Editing an antibody Fv against a bacterial cysteine-rich CWC protein

The target is a bacterial cysteine-rich CWC protein, or possibly one domain of it. The site is mostly loops, including the C-terminal tail, with short strand segments and a little helix.

Target sequence: MIELKSTLTCPECGHKVTNTMPTDACQYFFDCPGCGALLKPLPGDCCVYCSYGTVPCPPVQEDAGCCNTKET

Starting Fv: VH: EVKLVESGGDLVKPGGSLKLSCAASGFTFSHSIMSWVRQTPDKRLEWVATIQDFTVTTYYPDSVKGRFTISRDNAKNTLYLQMSSLKSEDTAMYYCARIDVETGGVMEYWGQGTTVTVSS VL: DIELTQSPSSLTVTAGEKVTMSCKSSQSLLDKLDGKNYLTWYQQKPGQPPKLLIYWASTRHSGVPDRFTGSGSGRDFTLTISSVQAEDLAVYYCQNYDIRSPTFGAGTKLELK

This is the structural model for those sequences.
Amino acid sequence: MIELKSTLTCPECGHKVTNTMPTDACQYFFDCPGCGALLKPLPGDCCVYCSYGTVPCPPVQEDAGCCNTKET
Amino acid sequence: EVKLVESGGDLVKPGGSLKLSCAASGFTFSHSIMSWVRQTPDKRLEWVATIQDFTVTTYYPDSVKGRFTISRDNAKNTLYLQMSSLKSEDTAMYYCARIDVETGGVMEYWGQGTTVTVSS
Amino acid sequence: DIELTQSPSSLTVTAGEKVTMSCKSSQSLLDKLDGKNYLTWYQQKPGQPPKLLIYWASTRHSGVPDRFTGSGSGRDFTLTISSVQAEDLAVYYCQNYDIRSPTFGAGTKLELK
Repeated sequence: MIELKSTLTCPECGHKVTNTMPTDACQYFFDCPGCGALLKPLPGDCCVYCSYGTVPCPPVQEDAGCCNTKET
Repeated sequence: EVKLVESGGDLVKPGGSLKLSCAASGFTFSHSIMSWVRQTPDKRLEWVATIQDFTVTTYYPDSVKGRFTISRDNAKNTLYLQMSSLKSEDTAMYYCARIDVETGGVMEYWGQGTTVTVSS
Repeated sequence: DIELTQSPSSLTVTAGEKVTMSCKSSQSLLDKLDGKNYLTWYQQKPGQPPKLLIYWASTRHSGVPDRFTGSGSGRDFTLTISSVQAEDLAVYYCQNYDIRSPTFGAGTKLELK
């Protein structure tokens, strides 16, 4: 079962926000509305929800690994 | 093969407007963060705009803020730069670039550029 | 905004010589959380767009010859070409990479005798 909602906790200021995540992609950057910090994933993670969220991004939940821009 | 092709560069008068396009192929455009970078005649590189993939948040340097608008049409795989109130210092080769998030945000892929000349 | 100062503005060398060029940042580019320096080097040959050479200050991009070495940390960075080849004639730019305010150095032009 894929969970679409995740609560981000800003590591700089502790601000919490609950978002509905993209279903087929990873969100790499997030502007914290609490302090204005630009969040990015911790080393080894590919999206901000994997690093700071209560639930990782949907592609990771599906065991698809990190989302990337595909080349054709 | 990732491909970026800019178009719409032209000769315009000071105070004029121009809209640049960047046609993208070879990758999932809607999942990509995109930027415009210009190169002035003295060969200096200057970042002019970035647009995020999902939040569509935009960023600009003070030199163009309020005059330039970056936008995207994901259905057409096209990035845009709307320029207004053009000045002679906006004369440059304009490149679009794809931001590579796997390396922390470098500009790995660049187009060939389109030339904008602002002159009376 | 972060200012990047590149020196020298130009170099003229003989093929096979070692070349070193500098990029100095007005602020530290070291991210303490991931331990990486957010400094990128680009090569631009005449009539071409910039091409990525080095990211994270010292990591060579795929396909970049071993003669290119990036080094440095914090505010001081160096690009070294251990044995300059004819095809290395270009302008070299450093960049801090931050999607909200990336900036570029003015470039170092490499010429061969």

Nothing here is measured in a lab: structures are computed, and each effect is judged by how a prediction model rates the interface. Binder residues are marked HC (heavy chain) or LC (light chain), and unmarked residues belong to the target. Numbering runs sequentially along each chain.

At the start, target Lys40 forms salt bridges with LC Asp31 and LC Asp34 and a hydrogen bond with LC Tyr38. Target Asp31 is held by LC Arg100, HC Gln52 and HC Tyr59. HC Ile33 and LC Ile99 rest against Phe29, and HC Val101 against Tyr28.

Candidate 1, HC p.Gly26Asp in CDR-H1, leaves predicted binding about the same. The glycine only grazes Glu71 and Thr72 in the target's tail, and the aspartate finds no lasting partner for its charge. The starting design remains the baseline.

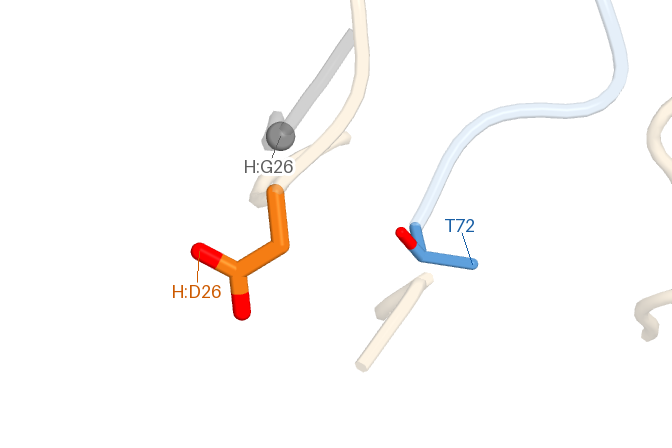
HC p.Gly26Asp near target Thr72, with the old side chain gray, the new one orange and the target blue. In every panel, a dashed line is a polar contact in that particular model; the discussion ignores those that don't recur across predictions.

Candidate 2 combines HC p.Gly26His and HC p.Thr28Leu in CDR-H1, and computed binding is essentially unchanged. The histidine just brushes Thr72, while the leucine loses the threonine's faint contact with Thr69. Neither larger side chain settles onto the tail, and the baseline stands.

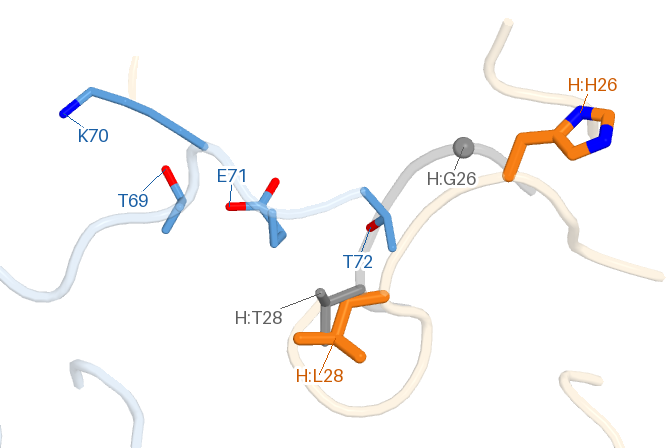
HC p.Gly26His and HC p.Thr28Leu with target Thr69 through Thr72.

Candidate 3 carries HC p.Tyr59Lys, HC p.Tyr109Val and LC p.Asp34Lys, and is predicted to bind far more weakly. No reliable pose emerges, so only the old contacts offer clues. In CDR-L1, lysine replaces an acidic partner of Lys40, plausibly turning attraction into repulsion. CDR-H2 loses the tyrosine that hydrogen-bonds to target Asp31, whereas HC Tyr109 in CDR-H3 has no stable contact to lose. All three edits are dropped.

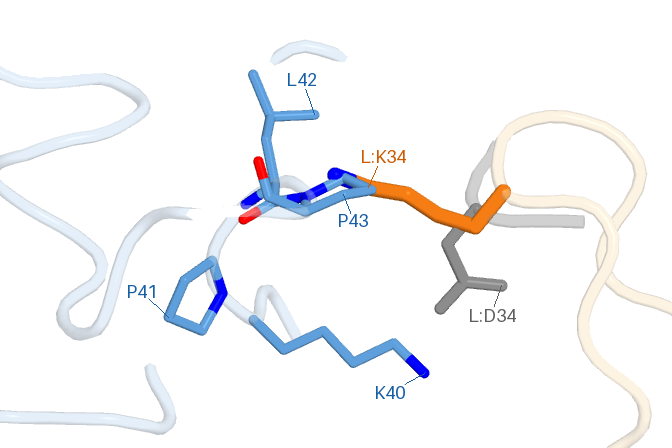
LC p.Asp34Lys laid onto the baseline pose, with target Lys40 through Pro43.

Candidate 4, HC p.Val56Asn in CDR-H2, is predicted to improve binding. Neither residue holds a contact with the target, so the contacts do not explain the gain. A polar amide may simply suit this loop position better than a branched hydrophobic group. This becomes the baseline.

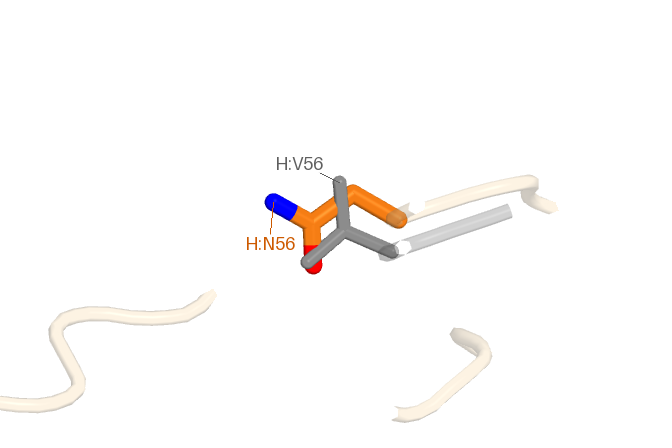
HC p.Val56Asn, with no target residue close enough to draw.

Candidate 5 brings HC p.Arg98Lys, LC p.Ile99Phe and LC p.Arg100Ser, and computed binding goes down sharply. The complex is no longer placed with confidence. In the baseline's CDR-L3, LC Ile99 fits against Phe29 and Leu38, while LC Arg100 pairs with target Asp31, hydrogen-bonds to the Gly36 backbone and lies along Leu38. Serine lacks that reach and charge, and phenylalanine may crowd its neighbours. HC Arg98 in CDR-H3 has no persistent contact in this baseline. The set is discarded.

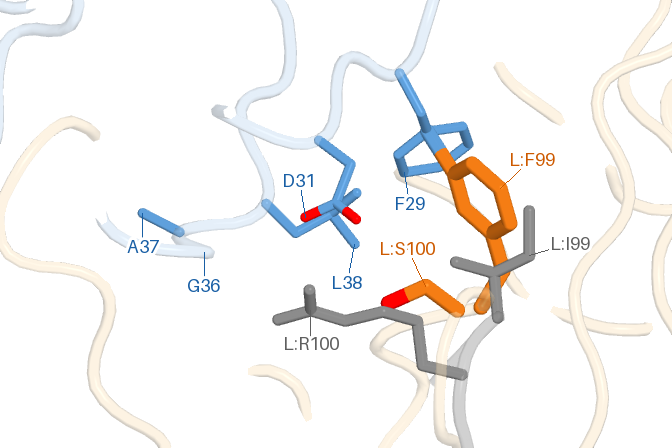
LC p.Ile99Phe and LC p.Arg100Ser with target Phe29, Asp31, Gly36 and Leu38.

Candidate 6, HC p.Phe54Met with LC p.Tyr38Phe, is predicted to impair binding. The CDR-H2 phenylalanine covers Pro22, Ala25 and Gln27, whereas methionine only skims Pro22 and Asp24. In CDR-L1, removing the tyrosine hydroxyl removes a hydrogen bond to Lys40. Either loss could matter, and neither edit is kept.

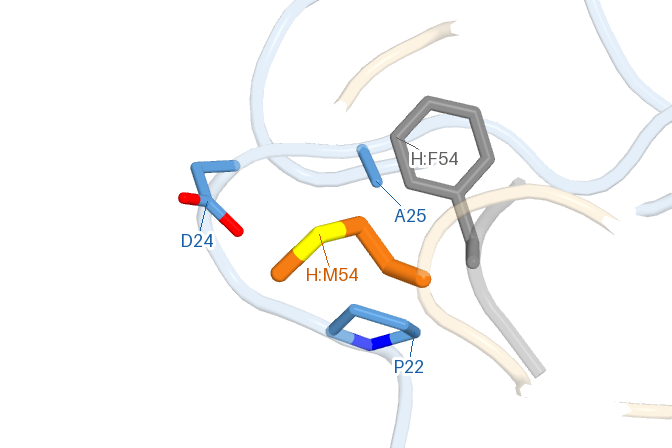
HC p.Phe54Met with target Pro22, Asp24 and Ala25, the old binder laid onto the new pose.

Candidate 7, HC p.Glu108Asp in CDR-H3, has no clear effect on predicted binding. The side chain shortens but keeps its charge, and neither version engages the target steadily. The baseline stays.

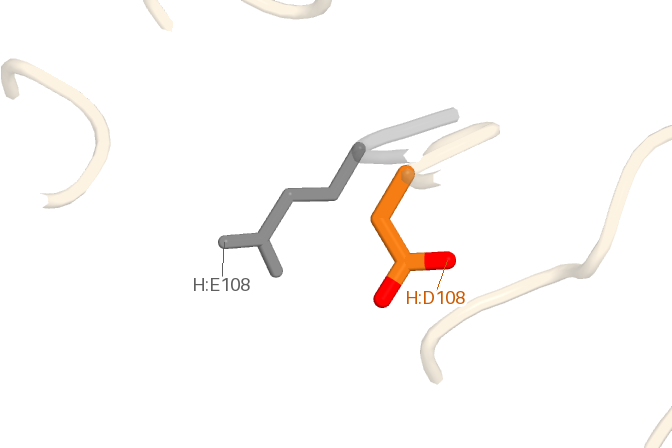
HC p.Glu108Asp, with no target residue within drawing range.

Candidate 8 pairs HC p.Phe27Gly with HC p.Thr57Ile and is predicted to bind more weakly. The contacts say little: HC Phe27 scarcely reaches Thr72, and HC position 57 in CDR-H2 grazes target Asp31 either way. Trading an aromatic ring for flexible glycine may loosen CDR-H1, but that edit is not isolated. Both are dropped.

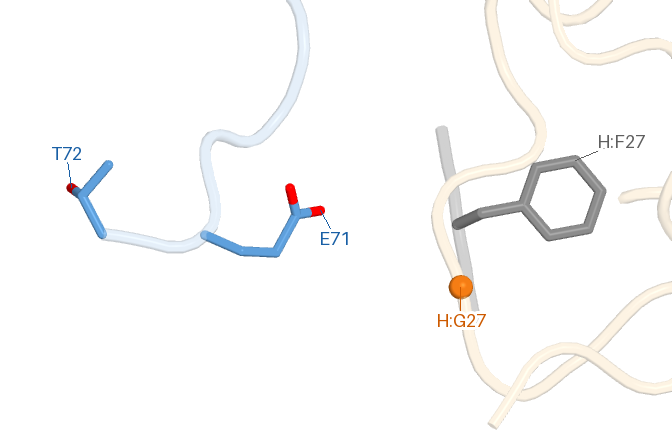
HC p.Phe27Gly near target Glu71 and Thr72.

Candidate 9 makes the adjacent CDR-H2 edits HC p.Asp53Pro and HC p.Phe54Tyr, and computed binding goes up. The ring keeps Ala25 and Gln27 and exchanges Pro22 for Cys26, while the proline lightly touches Gln27. HC Gln52 gives up its hydrogen bond to target Asp31 for bonds to Gln27 and the Phe29 backbone. Proline may stiffen the loop in a shape that suits this stretch, with tyrosine adding a polar tip. The pair enters the baseline together.

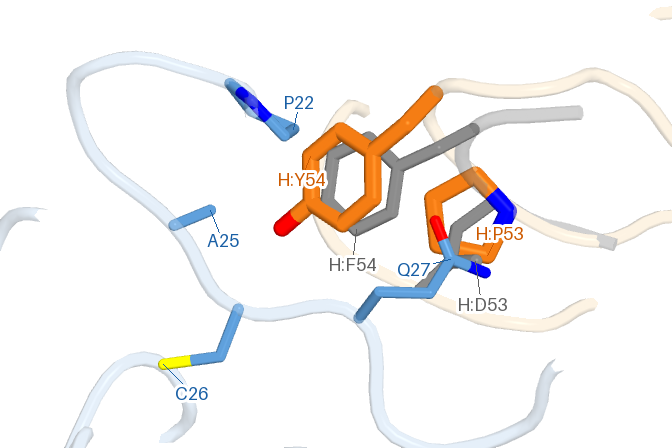
HC p.Asp53Pro and HC p.Phe54Tyr with target Pro22, Ala25, Cys26 and Gln27.

Candidate 10, with HC p.His31Thr, HC p.Tyr54Asn and HC p.Tyr59His, is predicted to impair binding severely. It yields no dependable pose. HC His31 in CDR-H1 has only marginal contacts with Asp24 and Thr69, so the likelier cost is losing the CDR-H2 tyrosines, one spanning Ala25 through Gln27 and the other bonded to target Asp31. The baseline is retained.

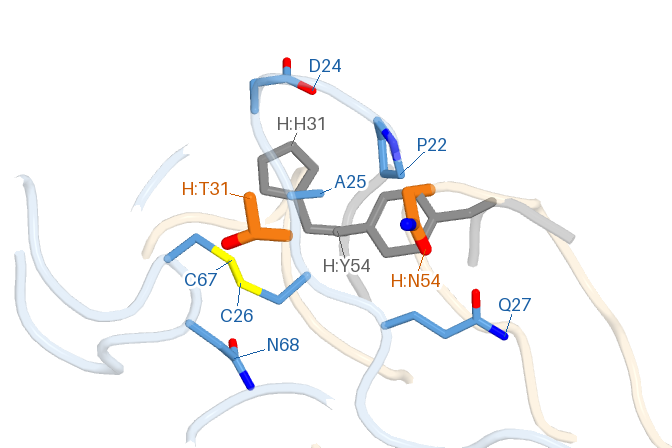
HC p.His31Thr and HC p.Tyr54Asn with target Pro22, Asp24 through Gln27, Cys67 and Asn68.

Candidate 11 is LC p.Arg100Tyr alone, and it is predicted to bind far more weakly. Its pose is uncertain. Tyrosine offers bulk and a hydroxyl but cannot form a salt bridge with target Asp31, which suggests that arginine's charge and reach matter. Loss of this arginine could also account for candidate 5. The edit is dropped.

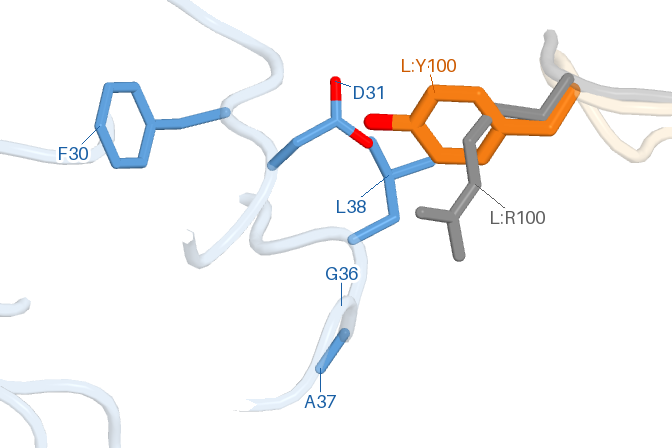
LC p.Arg100Tyr laid onto the baseline pose, with target Phe30, Asp31 and Gly36 through Leu38.

With candidate 12, HC p.Tyr54Met, computed binding goes down. Methionine rests on Pro22 and Ala25 but leaves Cys26 and Gln27. A flat ring appears to fit this target loop better than a flexible chain, in keeping with candidate 6. Tyrosine stays.

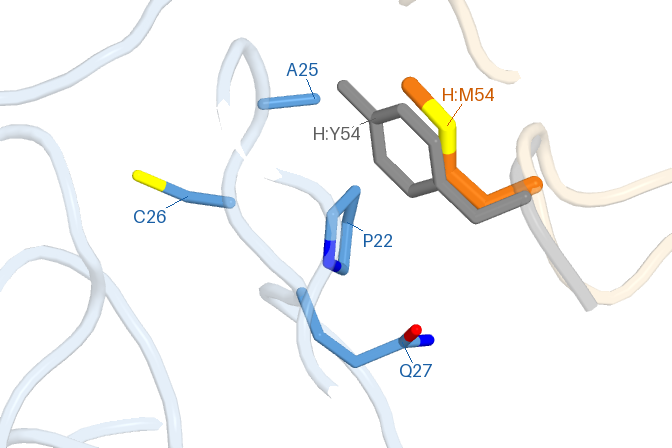
HC p.Tyr54Met with target Pro22, Ala25, Cys26 and Gln27.

Candidate 13 combines HC p.Gly26His, HC p.Thr28Leu and HC p.Ser30Arg in CDR-H1 and is predicted to bind more tightly. Where serine and threonine make no lasting contact, arginine forms a salt bridge with Asp24 and leucine lies along Thr69 through Thr72. The new histidine only brushes Thr72. HC His31 also settles against Asp24, and HC Glu102 pairs with Lys70. Since the first two edits are neutral in candidate 2, the arginine may anchor the loop so that leucine can meet the tail, although the baseline has also changed in between. All three are carried forward.

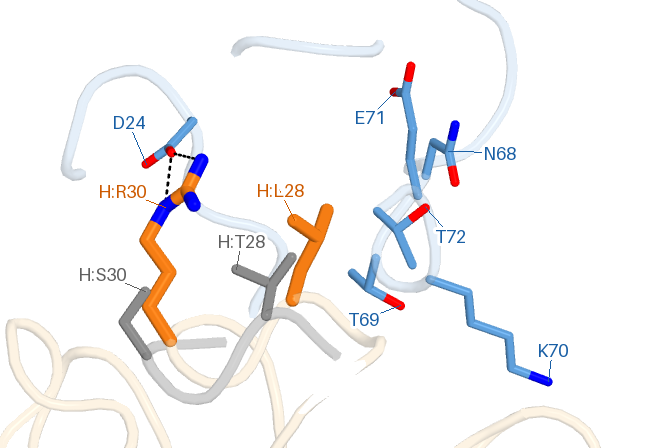
HC p.Thr28Leu and HC p.Ser30Arg with target Asp24 and Asn68 through Thr72.

Candidate 14 carries HC p.His31Gln, HC p.Tyr59Leu and HC p.Arg98Glu, and computed binding goes down steeply. Glutamate removes a positive charge near Lys70, which looks helpful, yet forms no salt bridge with it. Leucine meets Phe29 but cannot hydrogen-bond to target Asp31, and glutamine only skims Asp24 and Thr69, where histidine sits snugly. The pose shifts, with HC Gln52 losing its bond to Gln27 and HC Tyr54 losing Cys26. No single edit can be blamed, and none is kept.

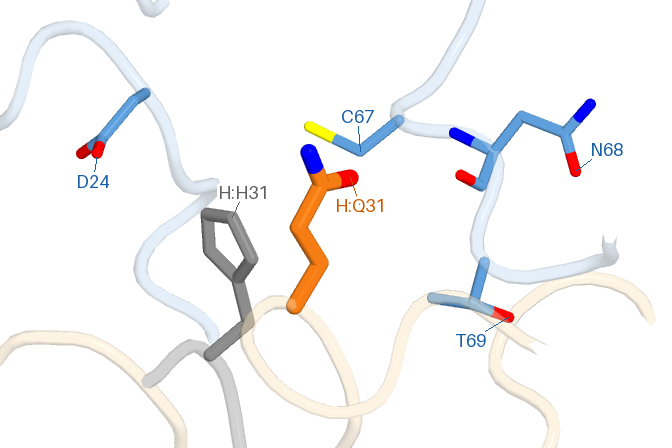
HC p.His31Gln with target Asp24, Cys67, Asn68 and Thr69.

Candidate 15, HC p.Thr57Asn with HC p.Glu108Asp, is predicted to bind about as well as the baseline. Asparagine turns a glancing contact with target Asp31 into a hydrogen bond, and the new aspartate just reaches Lys70. Target Asp31 already has partners, so another may add little. The edits are not adopted.

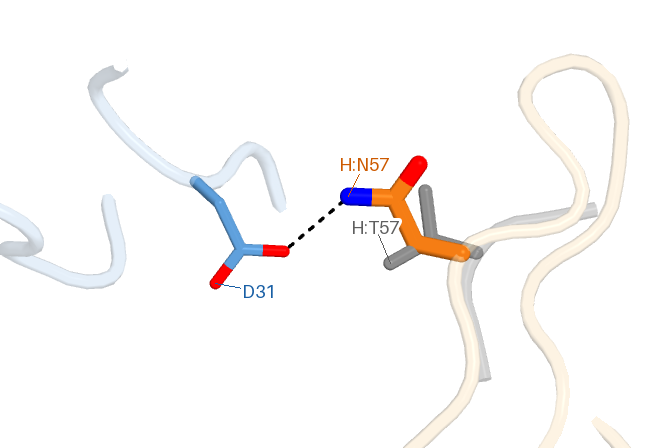
HC p.Thr57Asn beside target Asp31.

Candidate 16 makes HC p.Leu28Ile, HC p.Arg30Thr and LC p.Leu33Phe, and is predicted to impair binding. Isoleucine still meets the tail and adds a backbone hydrogen bond with Thr69. In CDR-L1, phenylalanine keeps Leu42 and trades Pro43 for Pro41. Asp24 loses both its salt bridge and its packing with HC His31, a plausible though unisolated cause. The baseline stands.

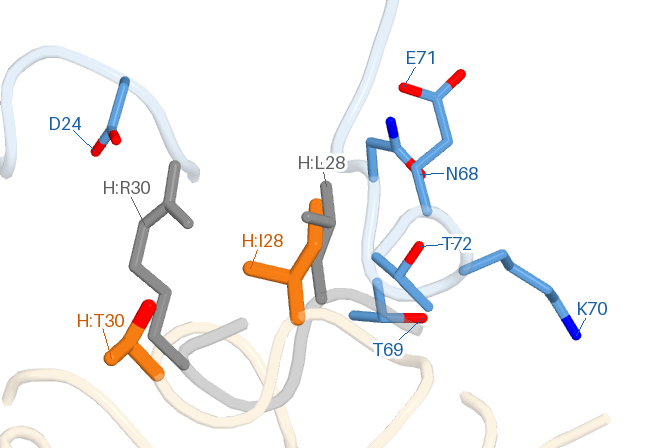
HC p.Leu28Ile and HC p.Arg30Thr with target Asp24 and Asn68 through Thr72.

The best design is candidate 13, which has a confidently modelled interface and is predicted to bind far more tightly than the start. Its edits are all on HC: p.Gly26His, p.Thr28Leu, p.Ser30Arg, p.Asp53Pro, p.Phe54Tyr and p.Val56Asn.

Final Fv: VH: EVKLVESGGDLVKPGGSLKLSCAASHFLFRHSIMSWVRQTPDKRLEWVATIQPYTNTTYYPDSVKGRFTISRDNAKNTLYLQMSSLKSEDTAMYYCARIDVETGGVMEYWGQGTTVTVSS VL: DIELTQSPSSLTVTAGEKVTMSCKSSQSLLDKLDGKNYLTWYQQKPGQPPKLLIYWASTRHSGVPDRFTGSGSGRDFTLTISSVQAEDLAVYYCQNYDIRSPTFGAGTKLELK

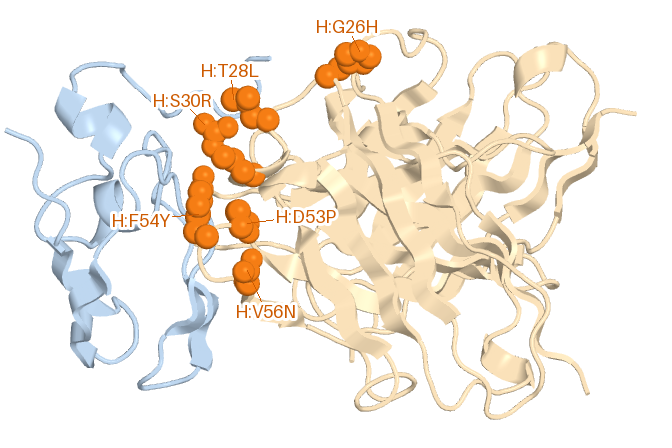
The final complex, with the target pale blue, the binder pale orange and side chains that differ from the start as orange spheres.

Against this target, the predictions favor matched charges around a hydrophobic patch. Single edits give the clearest support for arginine at LC 100, facing target Asp31, and an aromatic ring at HC 54, where tyrosine covers Ala25 through Gln27 and hydrogen-bonds to the Cys26 backbone. Grouped edits suggest tyrosine at HC 59 for target Asp31, arginine at HC 30 for Asp24, leucine at HC 28 for the tail, and an acid at LC 34 with a hydroxyl at LC 38 for Lys40.

Other positions are supported mainly by their modelled contacts. Aliphatic HC Ile33, HC Val101 and LC Ile99 cover the patch of Tyr28, Phe29 and Leu38, LC Asp31 pairs with Lys40, and HC Asp100 and HC Glu102 pair with Lys70. The predictions disfavor designs that remove either of the salt-bridging arginines, replace the CDR-H2 tyrosines with smaller or flexible side chains, put a positive charge beside Lys40 or reduce HC Phe27 to glycine.